# Substitutions in a minibinder against peptide deformylase

The target was peptide deformylase from Chloroflexota, an enzyme that removes the formyl group from newly made proteins. Its binding site combined a cleft, lined by loops, strands and a helix, with neighboring hydrophobic and acidic patches.

Target sequence: MAVLPMHYIPDPLLREKAKKVRNLKDPALRQLADDLIESMVYYSGVGLAANQVGVPRRVCVLQLPDDEEPIVLVNLEITRREGEREVTEGCLSLPGWQARILRAEKVWARAIGLDGKPIRYKGVTELLAQALEHEANHLDGVLFLDFVRSKEDLYEVTAGTEEDGEGEDATDGAREPVGAGAAREL

Starting binder, 70 residues: DERQRLFLALQRARGEVLKAGKRSKTFREAIIERAADILANEGNPDPELAKKLLSMSKKELNDIRSGLRY

Here is the predicted structure of the unmutated complex.
């Protein structure tokens, strides 16, 4: 398992439509799912789409705040939306920001599990409905910022005084900063 | 602001509990208790805000937690 590098808004990779998974028995699918879960936990997210880590496949993972176990959703598709409610929403690809946006009150969705069995969501609500719409948007190259209605509805969440390393943006390219040069001088 | 402090404490507590492994409490209970401890004892301590968190309903918690990173 590895932590994959995050892609941040406005990286154009976030606008690419993810490709459907055709071979659900491909060992690379399970490896990707494991890496997505590891990455979601590392970045303290409750959802992560493969697009956000530079892999344009229709795979995402969720772990809502009260869920002890993550779930993997392959080929996630929203099939119906009903109603409208205002939510506050954040995204791992825009750390330190939140937006007030409109989401559906109820969501119907389908996906496939890693075991190849169908997963169906039938009129789900609250945090799960919000999460499903958010991840399905990512897989289609749609960002939560696209739903911001005015400047006042997008705002920064003030970090505390303590530093936590995942607040820094990762450098694009390979998995590591080269690191060695800076430490040597002191 | 109070809402941001509650949000940040819950976000941090969840991340810590996920990384910690074995525990005697449910996942939800561990997160809420750790968040309350953060609010009461760290940074700019606010024990009254910690008490408020511990008394919040599920709906109140979800209104704050909707701002998490999806």
């Amino acid at each position: 398992m590895a932590v994959l590098p995050m892609h941040y808004i406005p990286d154009p990779l976030l606008r690419e439509k993810a490709k459907k998974v055709r071979n659900l028995k491909d060992p690379a699918l399970r490896q990707l799912a494991d890496d997505l879960i590891e990455s979601m936990v590392y970045y303290s997210g409750v959802g992560l789409a493969a697009n956000q880590v530079g892999v344009p496949r229709r795979v995402c993972v969720l772990q809502l705040p009260d869920d002890e176990e993550p779930i993997v959703l392959v080929n996630l598709e929203i099939t119906r939306r009903e109603g409208e409610r205002e939510v506050t929403e954040g995204c791992l690809s825009l750390p330190g920001w939140q937006a007030r946006i409109l989401r559906a009150e109820k969501v119907w969705a389908r996906a496939i599990g890693l075991d190849g069995k169908p997963i169906r969501y039938k009129g789900v609500t609250e945090l799960l409905a919000q999460a499903l719409e958010h991840e399905a948007n990512h897989l289609d190259g749609v960002l939560f910022l696209d739903f911001v209605r005015s400047k006042e509805d997008l705002y920064e969440v003030t970090a505390g005084t303590e530093e936590d390393g995942e607040g820094e943006d990762a450098t694009d390219g390979a998995r590591e900063p080269v690191g060695a040069g800076a430490a040597r001088e002191l | 602001d109070e809402r941001q402090r509650l949000f940040l404490a819950l976000q941090r507590a969840r991340g810590e509990v996920l990384k910690a492994g074995k525990r005697s409490k449910t996942f939800r209970e561990a997160i809420i208790e750790r968040a309350a401890d953060i609010l009461a004892n760290e940074g700019n301590p606010d024990p009254e805000l910690a008490k408020k968190l511990l008394s919040m309903s599920k709906k109140e918690l979800n209104d704050i937690r909707s701002g998490l990173r999806y």

All structures and binding outcomes here came from calculation, and none was measured. Each mutant was made from and compared with the baseline, the best design up to that point.

## 1. Tyr70Phe

The binder's terminal Tyr70 lay against target Val46, Gln130, Ala131 and His134 and shared a backbone hydrogen bond with target Gly90. With phenylalanine, computed binding went down. Those contacts all survived, so they did not explain the loss, although the missing hydroxyl may have suited this partly polar pocket.

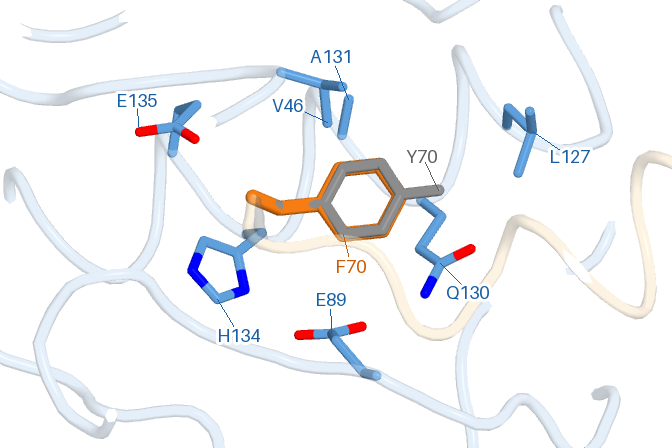
Tyr70Phe near target Val46, Gln130, Ala131 and His134, with the old side chain gray, the new one orange and target residues blue. These views use one predicted model apiece and draw its polar contacts as dashes; the description keeps to bonds found in a majority of the models.

## 2. Arg23Glu

Arg23, in a binder loop, formed a salt bridge with target Glu68. The mutant was a poorer predicted binder. Glu23 found no lasting partner, and its negative charge was probably unwelcome beside the target's acidic loop.

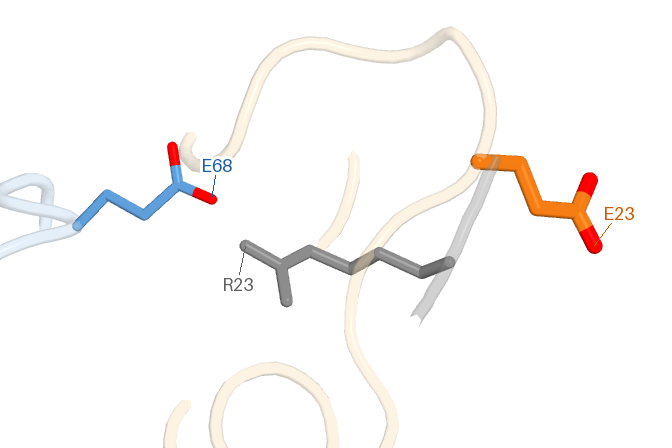
Arg23Glu beside target Glu68.

## 3. Arg12Phe + Arg23Glu

Arg12, in the binder's first helix, had no persistent target contact, while Arg23 paired with target Glu68. The calculation strongly disfavored this combination. Neither new residue engaged the target, though binder Lys22 took over the salt bridge. Since Arg23Glu alone had cost less, Phe12 apparently added to the damage, for reasons the contacts did not reveal.

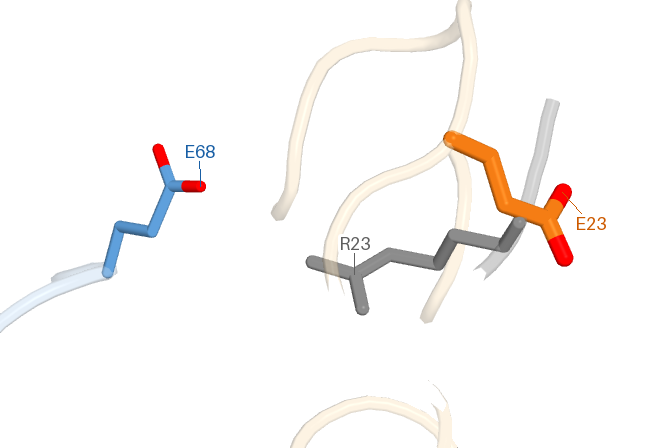
The Arg23Glu substitution of the double mutant, with target Glu68.

## 4. Ser66Ala

Ser66, in the binder's fourth helix, hydrogen-bonded to the backbone of target Thr88 and, through its own backbone, to target Gln130. By the model, the alanine mutant was less likely to bind. Ala66 only grazed target Thr88 and Gln98, suggesting that the serine hydroxyl had helped secure this end of the helix.

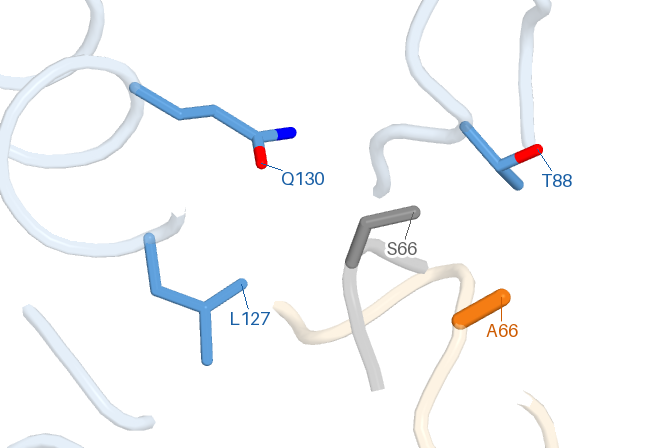
Ser66Ala near target Thr88, Leu127 and Gln130.

## 5. Gly67Thr

The backbone of binder Gly67 hydrogen-bonded to the backbone of target Thr88 and to target Gln98. Threonine was predicted to be damaging. It rested against Gln98 but lost the hydrogen bonds, perhaps because a side chain interfered with the close approach that glycine allowed.

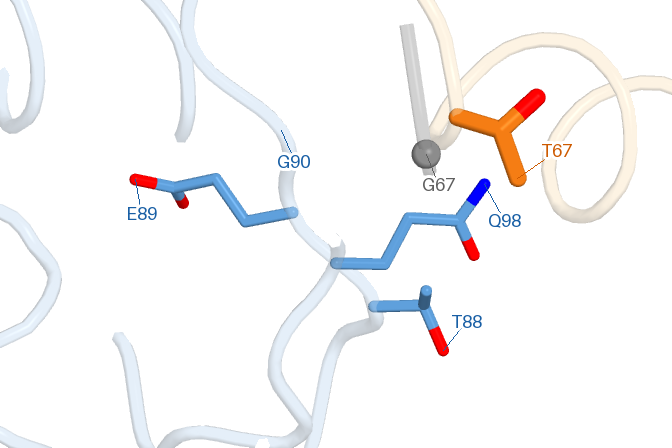
Gly67Thr near target Thr88, Glu89, Gly90 and Gln98.

## 6. Arg69Gly

Arg69, in the binder's tail, shared a backbone hydrogen bond with target Val46 and lay against target Cys91, Leu92 and Pro95. Computed binding went up, and this mutant became the baseline.

Gly69 kept the bond to Val46. The tail exchanged its backbone bonds to target Gly90 for bonds from binder Tyr70 to target Gln52 and Leu92, and binder Arg3 reached target Thr88. A long, charged side chain had probably been a poor match for the largely nonpolar surface around position 69.

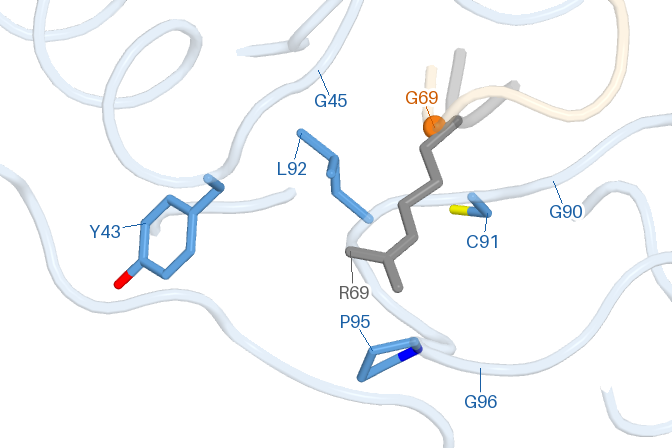
Arg69Gly near target Gly90, Cys91, Leu92 and Pro95.

## 7. Arg23Ser

Binder Arg23 still formed its salt bridge with target Glu68. Serine was predicted to be tolerated, with little change, and the baseline was retained. Ser23 made no sustained contact, so the bridge appeared dispensable. The earlier glutamate may therefore have suffered more from its charge than from the missing bridge.

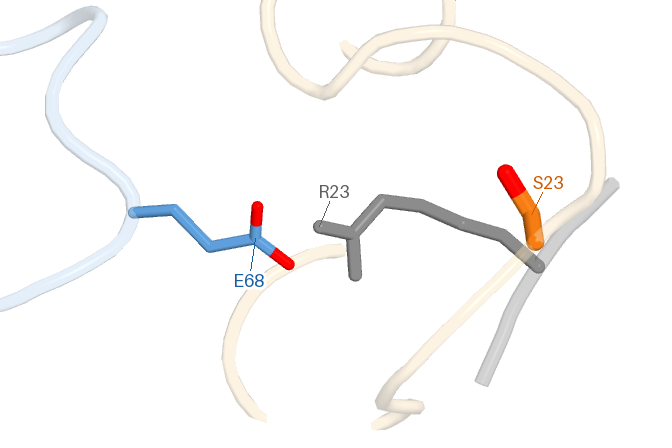
Arg23Ser beside target Glu68.

## 8. Arg3Lys

Arg3, near the start of the binder's first helix, hydrogen-bonded to target Thr88. Lysine left computed binding about the same and was not carried forward. It made no stable contact with the target, implying that this hydrogen bond contributed little.

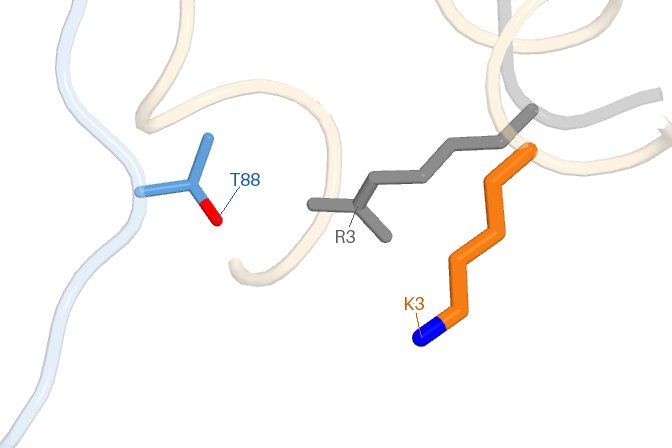
Arg3Lys beside target Thr88.

## 9. Ser66Ile

Binder Ser66 was hydrogen-bonded to target Thr88 and Gln130. The isoleucine mutant was a much poorer predicted binder. Ile66 merely brushed target Ser44, Val46 and Thr88, and binder Phe7 and Leu8 lost contact with target Val157. Like alanine, isoleucine lacked a hydroxyl, and its branched bulk may also have displaced the binder.

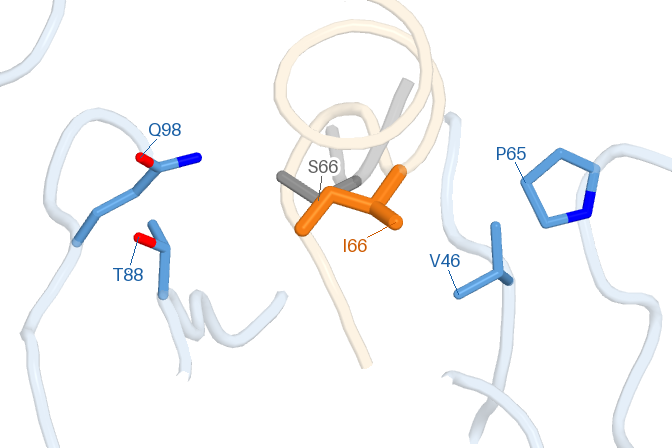
Ser66Ile near target Val46, Pro65, Thr88 and Gln98, with the old binder laid onto the new pose.

## 10. Arg14Lys

From the binder's first helix, Arg14 hydrogen-bonded to the backbones of target Gly45 and Gln63 and leaned on target Pro65. Computed binding fell sharply with lysine. Lys14 kept the Gly45 bond and touched target Val46, but no longer reached Gln63 or Pro65. Preserving the charge was not enough, and spanning these target loops seemed to matter more.

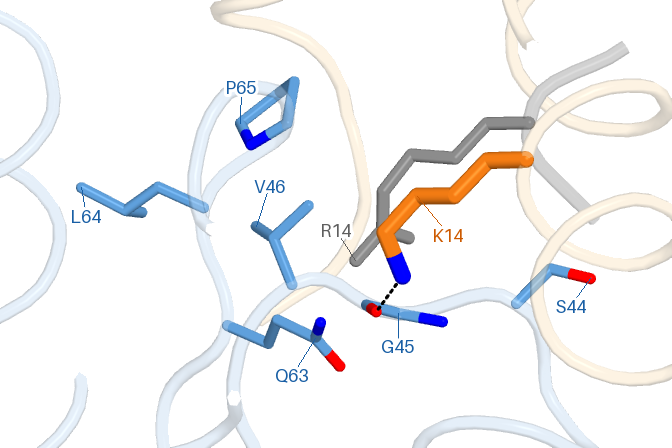
Arg14Lys among target Gly45, Val46, Gln63 and Pro65.

## 11. Leu8Arg

Leu8, also in the binder's first helix, sat against target Val157 and Ala159. Arginine was predicted to be severely damaging. It made only glancing contact with target Thr158, and binder Phe7 also left Val157. The charged group probably disrupted a small hydrophobic patch.

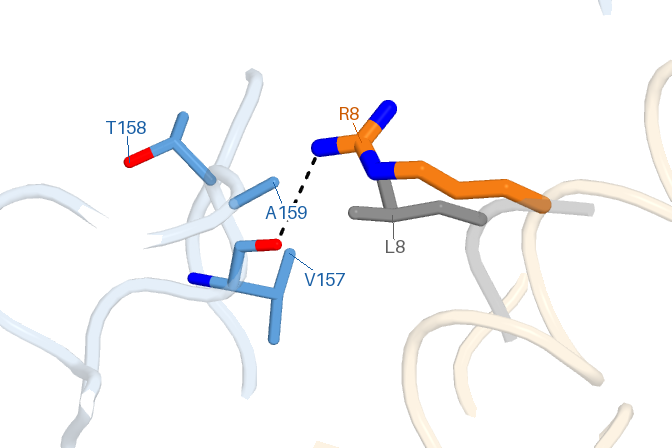
Leu8Arg near target Val157, Thr158 and Ala159.

## 12. Arg14Tyr

Binder Arg14 linked the backbones of target Gly45 and Gln63 while touching target Pro65. The calculation favored tyrosine, and the mutant became the new baseline.

Tyr14 preserved those hydrogen bonds and laid its ring against target Ser44, Gly45, Val46 and Pro65. Nearby, binder Leu18 and Lys19 gained contact with target Val41, and Lys19 hydrogen-bonded to target Ser44. Tyrosine likely succeeded by combining the necessary polar reach with a broad, flat packing surface.

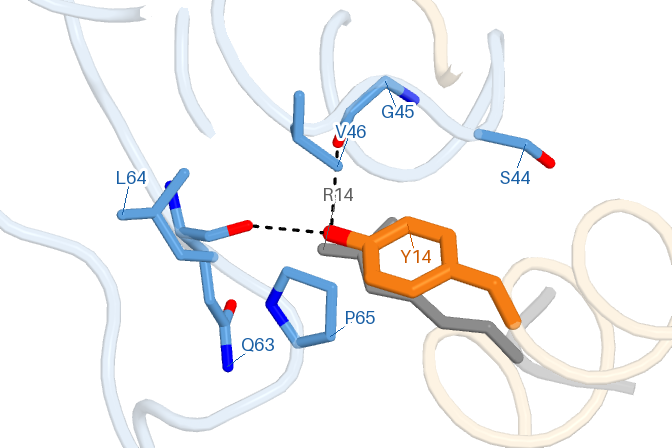
Arg14Tyr among target Ser44, Gly45, Val46, Gln63 and Pro65.

## 13. Gly67Ser

Binder Gly67 shared a backbone hydrogen bond with target Thr88. By the model, serine made the design far less likely to bind. Yet Ser67 kept that bond, touched target Thr88, Glu89 and Gln98, and hydrogen-bonded to Gln98, which binder Phe7 no longer contacted. The added contacts did not account for the decline. Together with the threonine result, it suggested that this position needed glycine's small size or backbone freedom.

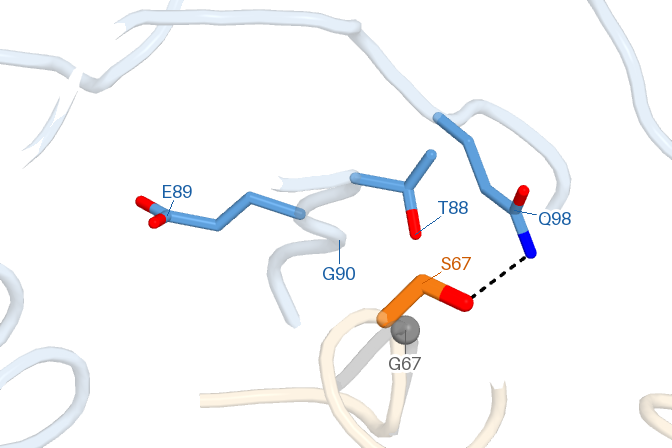
Gly67Ser near target Thr88, Glu89, Gly90 and Gln98.

## 14. Arg65Met + Gly69Leu

Arg65, in the binder's fourth helix, touched target Pro65 and Leu127 and formed a salt bridge with target Asp66. Binder Gly69 offered a backbone bond to target Val46. The double mutant was a better predicted binder, and both substitutions entered the baseline.

Met65 retained only the Pro65 contact. Leu69 kept the Val46 bond and settled against target Gly90, Cys91 and Leu92, plausibly covering that surface without arginine's charge. Neither substitution was tested alone, so the gain could not be assigned to either.

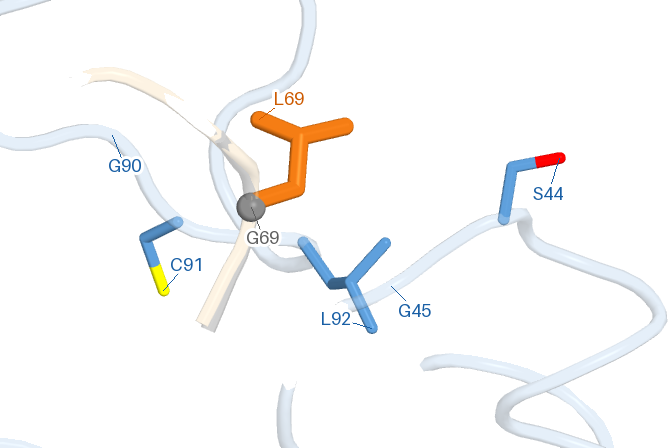
The Gly69Leu substitution of the double mutant, near target Gly90, Cys91 and Leu92.

## 15. Leu68Ile

Leu68, in the binder's tail, rested on target Val46. The calculation disfavored isoleucine. Ile68 still touched Val46, but the backbone of binder Tyr70 lost a hydrogen bond to target His134. Branching closer to the backbone may have shifted the tail.

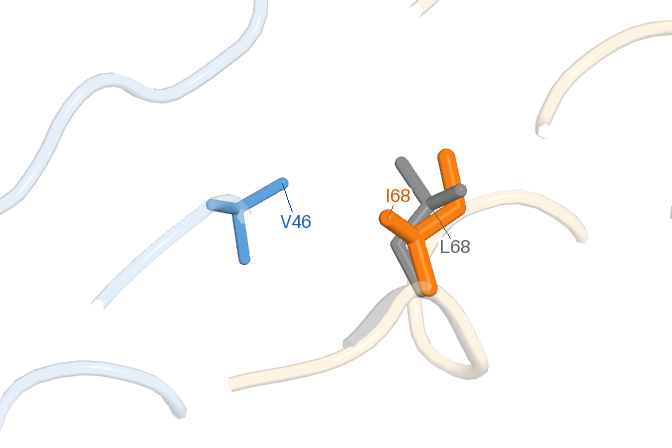
Leu68Ile beside target Val46.

## 16. Phe27Ile + Leu68Gln

Phe27, in the binder's second helix, covered target Gln63, Leu64 and Pro65, and its backbone bonded to target Glu68. Binder Leu68 touched target Val46. Computed binding went down for the pair.

Ile27 kept the backbone bond and contacted target Pro65 and Glu68, but left Gln63 and Leu64. Gln68 stayed on Val46 and gained a backbone bond to target Gly90, while binder Tyr14 lost its hold on target Gly45. The smaller side chain at 27, the polar one at 68, or both could have been responsible.

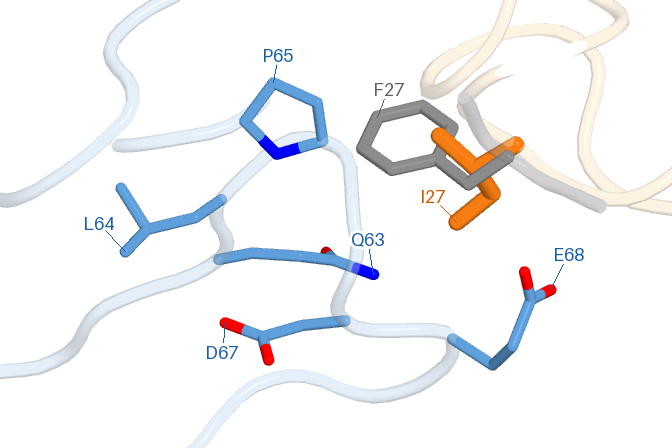
The Phe27Ile substitution of the double mutant, near target Gln63, Leu64, Pro65 and Glu68.

## The resulting design

The best design was mutant 14, which differed from the start by Arg14Tyr + Arg65Met + Arg69Leu. It was a far better predicted binder than the starting design, and its interface was modelled with confidence.

Final sequence: DERQRLFLALQRAYGEVLKAGKRSKTFREAIIERAADILANEGNPDPELAKKLLSMSKKELNDIMSGLLY

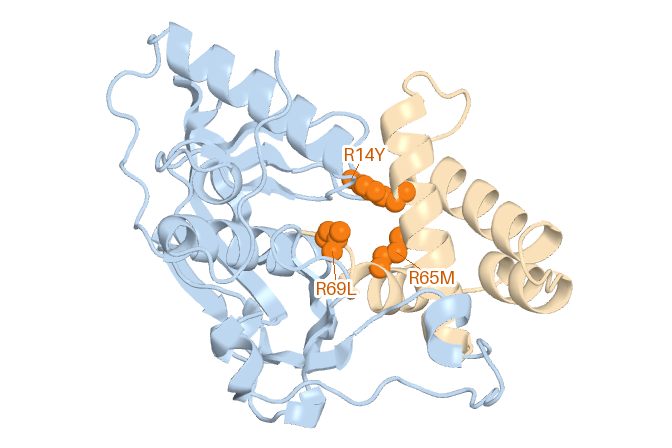
The whole final complex, with the target pale blue, the binder pale orange and side chains that differ from the start as orange spheres.

## What the target wants from a binder

In the cleft, the predictions favored a closely fitted tail: serine at binder position 66 to bond with target Thr88, glycine at 67, leucine at 68 against target Val46, and tyrosine at 70 beside target Gln130 and His134. Position 69 did better with glycine than with arginine, and better again with leucine when accompanied by Met65.

Along the first helix, they favored tyrosine at 14, bridging the backbones of target Gly45 and Gln63, and hydrophobic leucine at 8 against target Val157. Binder Phe27 also covered the target loop around Pro65, although its contribution was never isolated. The polar contacts of binder Arg3 and Arg23 appeared optional.

The predictions argued against side chains at 67, nonpolar replacements at 66, isoleucine at 68, phenylalanine at 70, arginine at 8, lysine at 14, and a negative charge at 23 facing the target's acidic loop.